What a small helical binder needs against a DUF3127 domain from Cytophagales

The feature that stands out at this site is a tryptophan lying exposed on a strand, with a phenylalanine close by and several lysines and an arginine around them. That makes the surface both greasy and positively charged, so a binder has to satisfy two kinds of chemistry at once. The target is a DUF3127 domain-containing protein from Cytophagales, and the binder is a 63-residue helical miniprotein. Every structure and every verdict on binding below was computed; nothing was measured at the bench.

Target sequence: MELQGKLIEKYETTKINDSFRKREFVVEYVENPQYPELLKFDLIQDKCDLLEEFNLGDTLKVEFNLKGRKWTDPSGNDKYFNTLQAWRLSAVSSDVNYSESAITDSNPPTEAIGESFSEDDDLPF

Starting binder sequence: SSMSKEEILREAKATLAEFARFLRELEKEIMRTGSEELIRLYFTTEDAMEEYAKEVKAKLAAQ

Predicted structure:
Amino acid sequence: MELQGKLIEKYETTKINDSFRKREFVVEYVENPQYPELLKFDLIQDKCDLLEEFNLGDTLKVEFNLKGRKWTDPSGNDKYFNTLQAWRLSAVSSDVNYSESAITDSNPPTEAIGESFSEDDDLPF
Amino acid sequence: SSMSKEEILREAKATLAEFARFLRELEKEIMRTGSEELIRLYFTTEDAMEEYAKEVKAKLAAQ
């Protein structure tokens, strides 16, 4: 699954143990301008590093899995948990400009391509 | 590879045991508190453990 939005929260990587790390971030996703959605995403393991090259206010494409799990307590009551687990982040549009100045004002219009991601074929191009 | 097959297996066994211990600790604390935050962490821990197991499998296959 994928969506586009603005990075509004960039939390630090949490090292749970020597072999497990996780990171969270929040994207403002606007489908209805009056009711923006504030979506929390999880990154695990080496995917935590994907967020390093993005800054608050950047517009990014997030590719993720929708994860859903059930927890049954000892009394037999069921609770459902949903998580948005990101596996790829990329700059939006035809640009890959991650400079903070690139997002200071109007939309990031048009610009350089093929910058900082050094990754990948999923960059808009 | 940079590690022998035996070194990969030894590290994997220790790491998976660490994951298993942490999951047991989380389960106990969830049962005591009913914390939804800890339940979410439990599921994320399982995902990380599965991802690690896949990585180990890939390393062994490359041997």

The tryptophan is the target's Trp71, and its neighbor is Phe81. In the starting model, Ile30 on the binder's helix 1 and Ile39, Tyr42 and Phe43 on helix 2 covered Trp71. Glu36, Glu46 and Asp47 paired with the target's Lys79, Arg69 and Lys67. A second greasy patch, Ile16 and Phe20, met Phe19 and Phe22 of helix 1 and several helix 2 residues. Each design below was compared with the working design, meaning the best one so far.

The first design carried Phe22→Leu. Phe22, on helix 1, rested against the target's Ile16. This replacement was predicted to be helpful, so it was carried forward. Leu22 kept Ile16 and also reached Phe20, while the binder's Leu41 gained contact with Ile16. The smaller side chain probably fits better between these two residues.

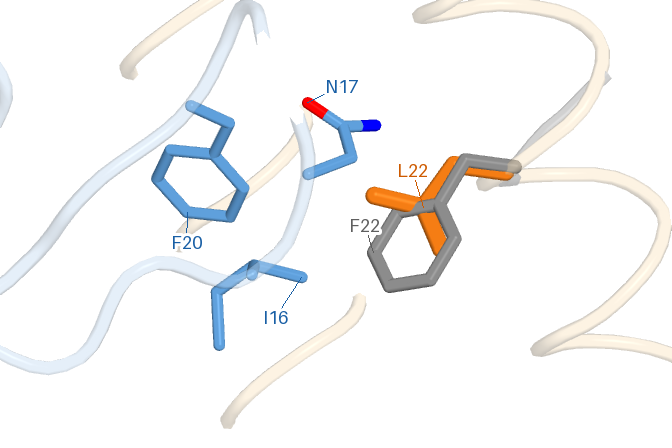
Close-up of Phe22→Leu, with the old side chain gray, the new one orange and the target's Ile16, Asn17 and Phe20 blue. Only one of the repeated predictions is pictured each time, with dashes for its possible hydrogen bonds; the discussion ignores those that don't recur across predictions.

The next design tested Phe19→Leu, one turn earlier on helix 1, where Phe19 covered the target's Ser19 and Phe20. The modelled interface deteriorated, and the working design stayed as it was. Leu19 touched the same two residues, so the contact list doesn't explain the drop; losing the aromatic ring beside Phe20 is a reasonable guess.

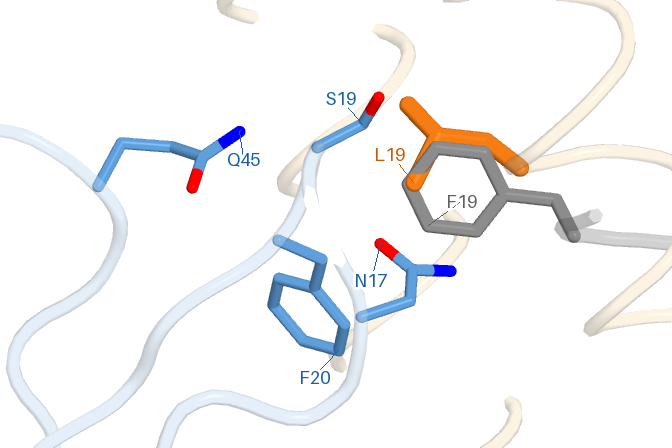
Close-up of Phe19→Leu near the target's Asn17, Ser19, Phe20 and Gln45.

Two helix 2 replacements came together next: Arg40→His and Ala58→Gly. Arg40 lay against the target's Phe81, whereas Ala58 had no steady contact with the target. The pair was predicted to be harmless, neither better nor worse, and wasn't adopted. His40 gave up Phe81 for a hydrogen bond to the target's Asp42, an exchange that may roughly cancel out.

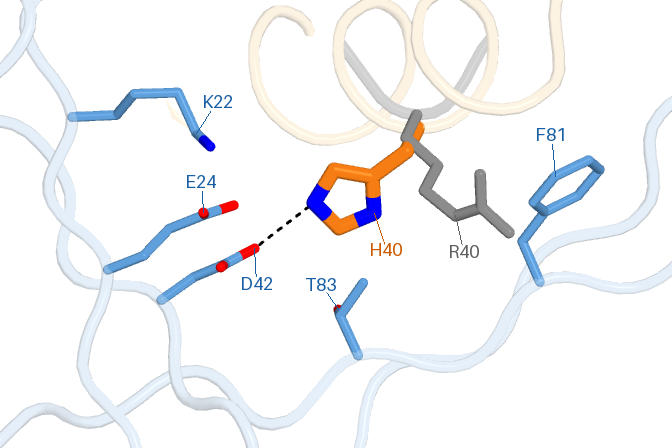
Close-up of Arg40→His, with the target's Lys22, Glu24, Asp42, Phe81 and Thr83.

Another pair joined Thr15→Ile on helix 1 to Glu55→Gln on helix 2. Thr15 only grazed the target's Ser19, and Glu55 sat near Asp46, a negative charge facing a negative charge. Again the prediction was harmless, with no real change, so the working design was kept. Ile15 still only grazed Ser19 and Gln55 made no steady contact, which suggests that both positions lie at the margin of the interface.

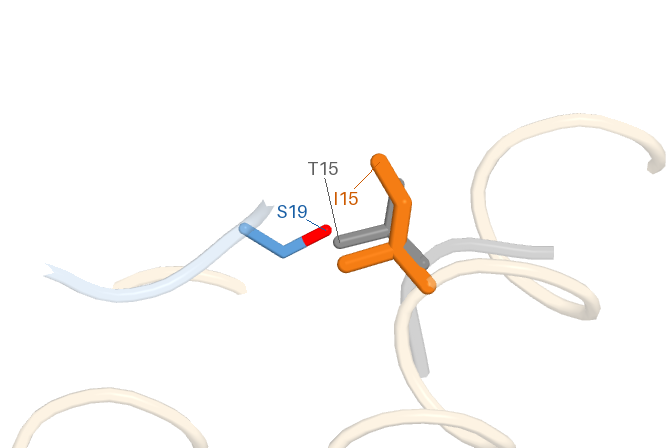
Close-up of Thr15→Ile beside the target's Ser19.

Leu41→Arg and Ala58→Arg, both on helix 2, were then combined. Leu41 was buried against the target's Ile16, Phe20 and Lys22, while Ala58 touched nothing steadily. Together they were expected to hurt, and they were dropped. Neither arginine held a steady contact, and Leu22 lost Ile16 as well. A likely reason is that a charged side chain at 41 suits neither the greasy patch nor nearby Lys22, though the pair was never separated.

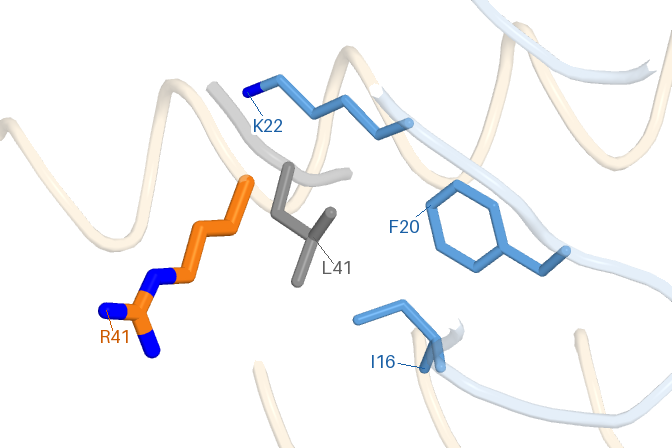
Close-up of Leu41→Arg around the target's Ile16, Phe20 and Lys22.

Position 22 came up again with Leu22→Gln, replacing the leucine that touched the target's Ile16 and Phe20. This was predicted to destabilize the complex, and Leu22 was retained. Gln22 formed a hydrogen bond to the target's Asn17 but lost both greasy contacts. One polar bond apparently didn't make up for them.

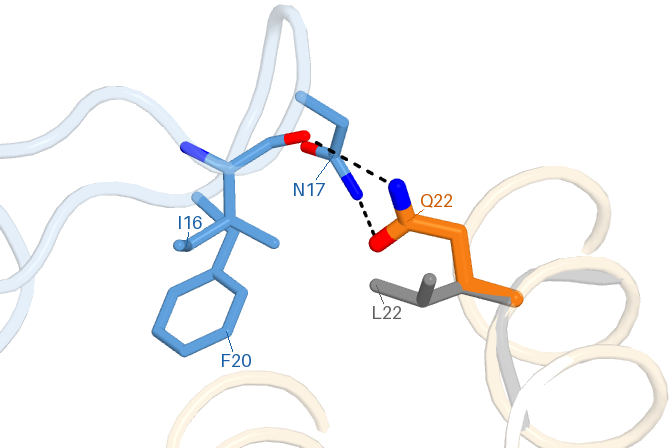
Close-up of Leu22→Gln near the target's Ile16, Asn17 and Phe20.

The following design paired Phe19→Tyr with Leu41→Met. Phe19 covered the target's Ser19 and Phe20; Leu41 covered Ile16, Phe20 and Lys22. The modelled interface deteriorated, so neither replacement was kept. Tyr19 still touched Phe20 and formed hydrogen bonds to the backbone of Ser19 and to Gln45, but Met41 no longer reached Ile16. That lost contact may have outweighed the new bonds, although the two changes can't be told apart.

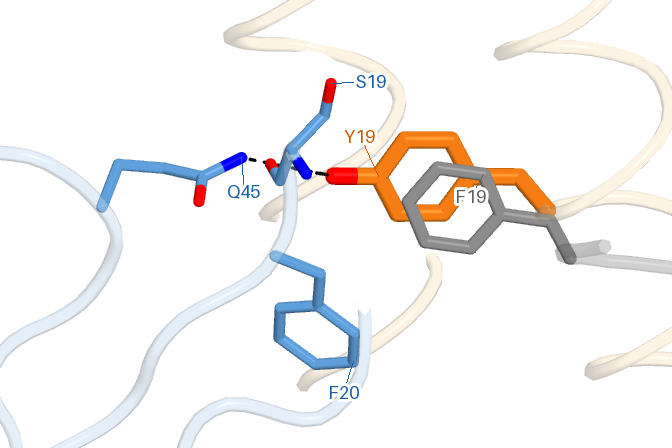
Close-up of Phe19→Tyr with the target's Ser19, Phe20 and Gln45.

Phe43→Asp and Thr45→Met, both on helix 2, were tried together. Phe43 spanned the target's Arg69, Trp71 and Phe81, and Thr45 rested on Phe20. The pair was predicted to be severely harmful, and the working design was unchanged. The model didn't settle on a trustworthy arrangement, so no new contacts can be read from it. Placing a small charged group where an aromatic ring had met Trp71 and Phe81 is the likelier culprit, but that is an inference.

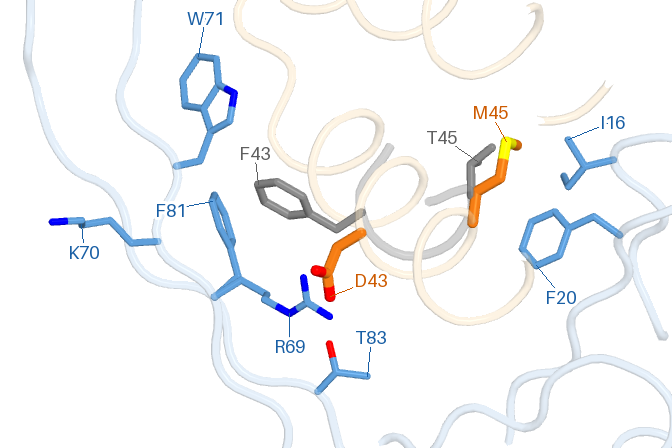
Close-up of Phe43→Asp and Thr45→Met, with the target's Ile16, Phe20, Arg69, Lys70, Trp71, Phe81 and Thr83.

The same phenylalanine was changed in another pair, Arg40→Asn with Phe43→Met. Arg40 lay on the target's Phe81, and Phe43 on Arg69, Trp71 and Phe81. The complex was predicted to be strongly destabilized, and both original residues stayed. Met43 held on to Arg69 and Phe81 but lost Trp71, Asn40 made only slight contact with Phe81 and Thr83, and Asp47 lost its hydrogen bond to Gln85. The missing ring against Trp71 may be a large part of this.

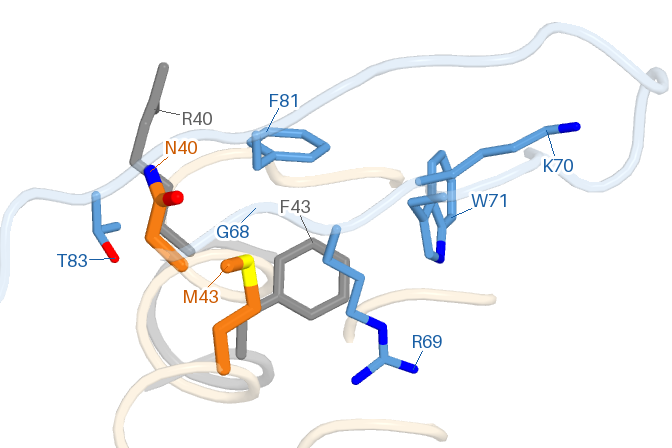
Close-up of Phe43→Met and Arg40→Asn, with the target's Gly68, Arg69, Lys70, Trp71, Phe81 and Thr83.

A larger ring was tested with Phe43→Trp, alongside Leu16→Tyr on helix 1. Phe43 had the contacts just described, and Leu16 had none that were steady. The pair was expected to hurt, and it was set aside. Trp43 kept all three partners and added Lys70, while Tyr16 still touched nothing. Tyr42 did lose Trp71, perhaps crowded out by the bulkier ring.

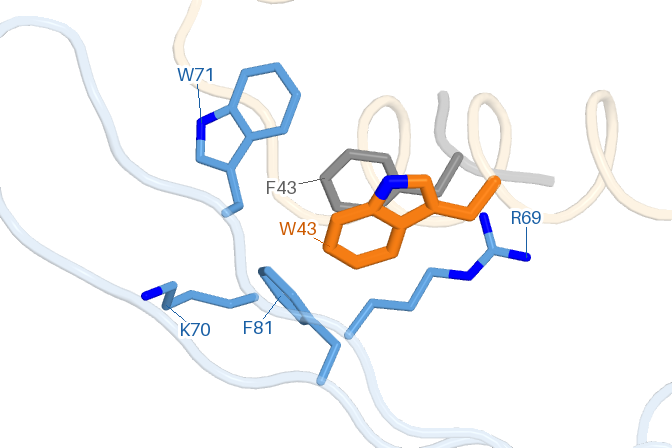
Close-up of Phe43→Trp against the target's Arg69, Lys70, Trp71 and Phe81.

Ile30→Arg on helix 1 and Ile39→Leu on helix 2 both changed residues at the target's Trp71, with Ile39 touching Phe81 too. The modelled interface deteriorated badly, and both isoleucines remained. Arg30 and Leu39 kept their old partners, yet Tyr42 and Phe43 lost Trp71 and Leu22 lost Phe20. A charged group in a greasy contact may have disturbed its neighbors, but the pair doesn't show which replacement did so.

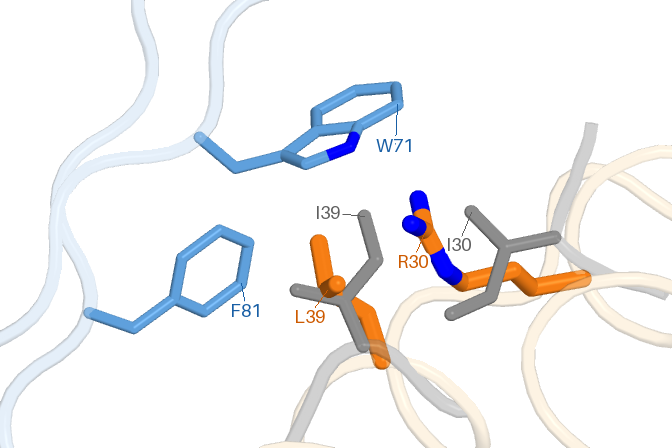
Close-up of Ile39→Leu and Ile30→Arg around the target's Trp71 and Phe81.

Glu18→Asn on helix 1 was joined to Thr44→Ser on helix 2. Glu18 had a hydrogen bond to the target's Ser19 but sat near the like-charged Asp18; Thr44 rested on Phe20 and Lys22. The pair was predicted to be helpful, and both replacements were carried forward with Leu22. Asn18 kept the bond to Ser19 and added one from its backbone to Asn17, while Ser44 kept its contacts and gained a hydrogen bond to Lys22. Removing a negative charge near Asp18 probably contributed, but the credit can't be divided.

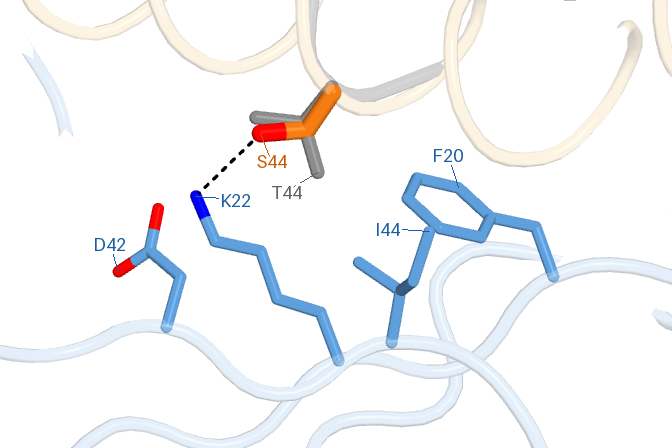
Close-up of Thr44→Ser near the target's Phe20, Lys22, Asp42 and Ile44.

With that pair in place, Leu22→Phe restored the ring at position 22, where leucine touched the target's Ile16 and Phe20. It was predicted to be harmful, and Leu22 stayed. The pose shifted, Phe22 touched only Ile16, and Asn18 lost its backbone bond to Asn17. The ring seems too bulky to sit well here.

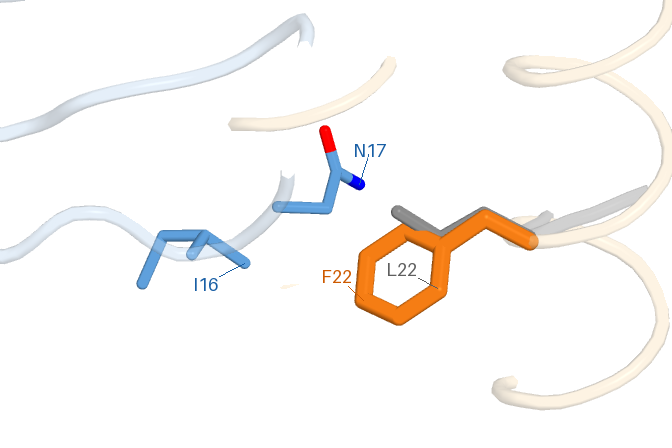
Close-up of Leu22→Phe with the target's Ile16 and Asn17.

Ile39→Ser and Ser44→Lys were the next pair on helix 2. Ile39 covered the target's Trp71 and Phe81; Ser44 touched Phe20 and Lys22, with a hydrogen bond to the latter. Predicted damage was large, and neither was adopted. The modelled pose was too uncertain to yield contacts. Loss of greasy surface at 39 and a second positive charge beside Lys22 are both plausible causes.

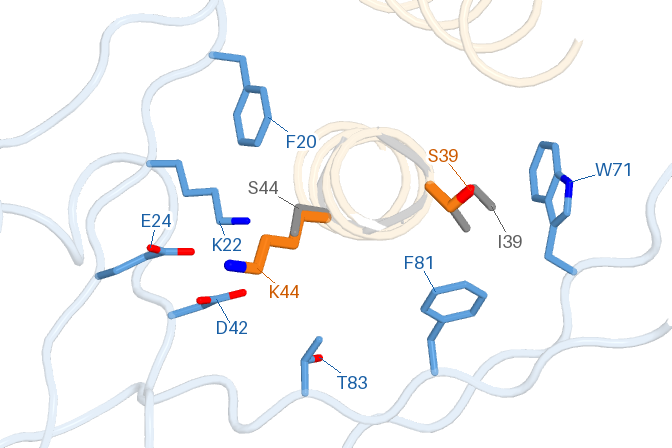
Close-up of Ile39→Ser and Ser44→Lys, with the target's Phe20, Lys22, Glu24, Asp42, Trp71, Phe81 and Thr83.

Thr15→Asp was then combined with a second test of Phe19→Leu. Thr15 grazed the target's Ser19, and Phe19 covered Ser19 and Phe20. The pair was expected to hurt, leaving the working design in place. Asp15 gained a hydrogen bond to Ser19, and Glu50 and Glu51 formed salt bridges with Lys67 and Lys47, but Leu22 lost Ile16 and Asn18 lost its backbone bond. Phe19→Leu had also been unfavorable alone, so it may account for some of the drop.

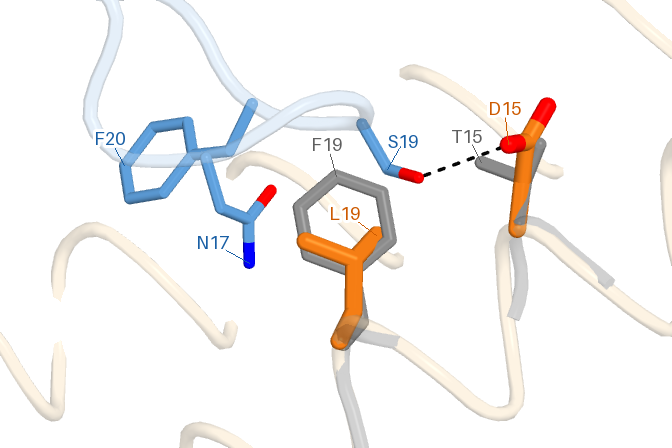
Close-up of Phe19→Leu and Thr15→Asp near the target's Asn17, Ser19 and Phe20.

Arg40→Met returned to the arginine lying on the target's Phe81. The replacement was predicted to be harmless, with the result about level, and Arg40 was kept. Met40 held Phe81, though Ser44 lost its contacts with Lys22. The greasy part of either side chain can probably cover Phe81.

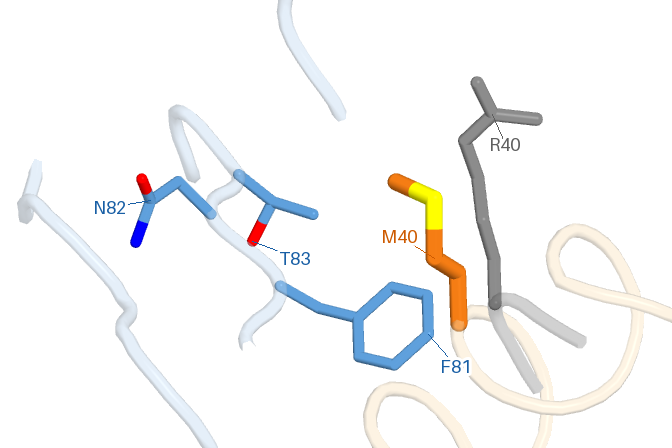
Close-up of Arg40→Met with the target's Phe81, Asn82 and Thr83.

Glu36→Asp shortened an acid that formed a salt bridge with the target's Lys79 and touched Phe81. No meaningful change was predicted, so Glu36 stayed. Asp36 kept both contacts, which fits its having the same charge.

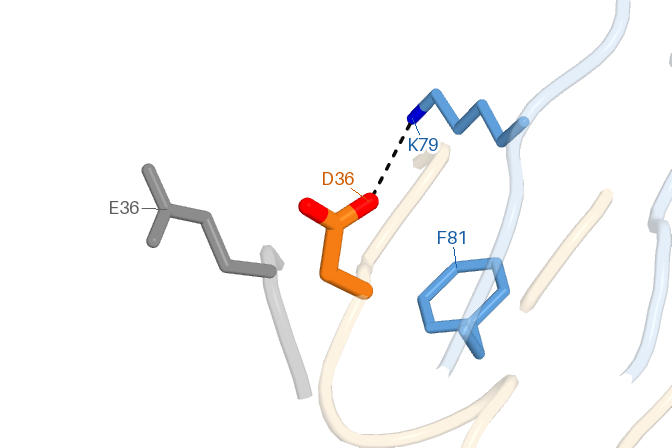
Close-up of Glu36→Asp with the target's Lys79 and Phe81.

Leu22→Trp and Asp47→Asn were made together. Leu22 touched the target's Ile16 and Phe20; Asp47 had salt bridges with Lys67 and Arg69 and a hydrogen bond to Gln85. The complex was predicted to be strongly destabilized, and both were rejected. Trp22 kept only Ile16, the pose shifted, and Asn47 kept hydrogen bonds to Arg69 and Gln85 but no salt bridge. Excess bulk and a lost charge could each be to blame.

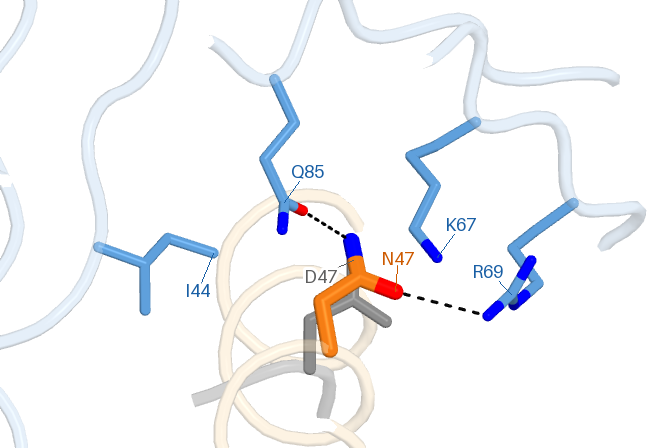
Close-up of Asp47→Asn with the target's Ile44, Lys67, Arg69 and Gln85.

The overall best was therefore the start plus Phe22→Leu, Glu18→Asn and Thr44→Ser, predicted to be better than where it began.

Best binder sequence: SSMSKEEILREAKATLANFARLLRELEKEIMRTGSEELIRLYFSTEDAMEEYAKEVKAKLAAQ

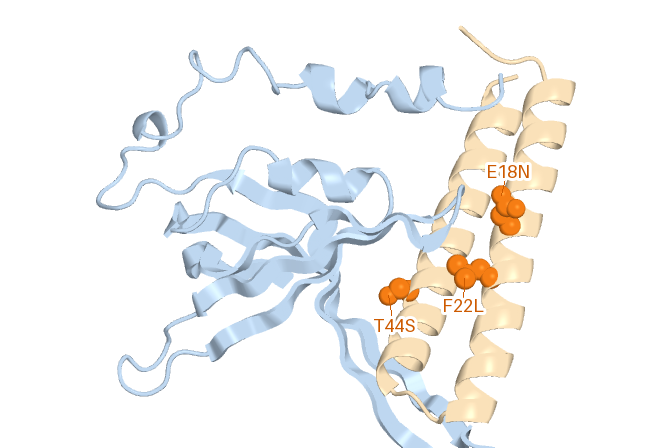
The whole complex, with the target pale blue, the binder pale orange and the side chains that differ from the start as orange spheres.

So what does this target want? Around Trp71 and Phe81, the predictions favor Phe43 with Ile30 and Ile39 beside it. Every change at those positions came out worse, though always as part of a pair. At the Ile16 and Phe20 patch, they favor a mid-sized greasy residue at 22: leucine beat phenylalanine and glutamine in single tests. They also favor Phe19 over leucine, and probably Leu41 over arginine or methionine.

For the basic residues, an acid at 36 is favored, and either length will do. Asp47 looks worth keeping for Lys67 and Arg69, with the doubt that its only test was paired. Near Asp18 and Lys22, the small polar pair Asn18 and Ser44 is favored as a unit. Position 40 tolerated methionine, and histidine in a pair, so it has some freedom. What to avoid, on these predictions, is polar or charged groups in the greasy contacts, oversized rings at 22, and trading a well-packed side chain for a single new hydrogen bond.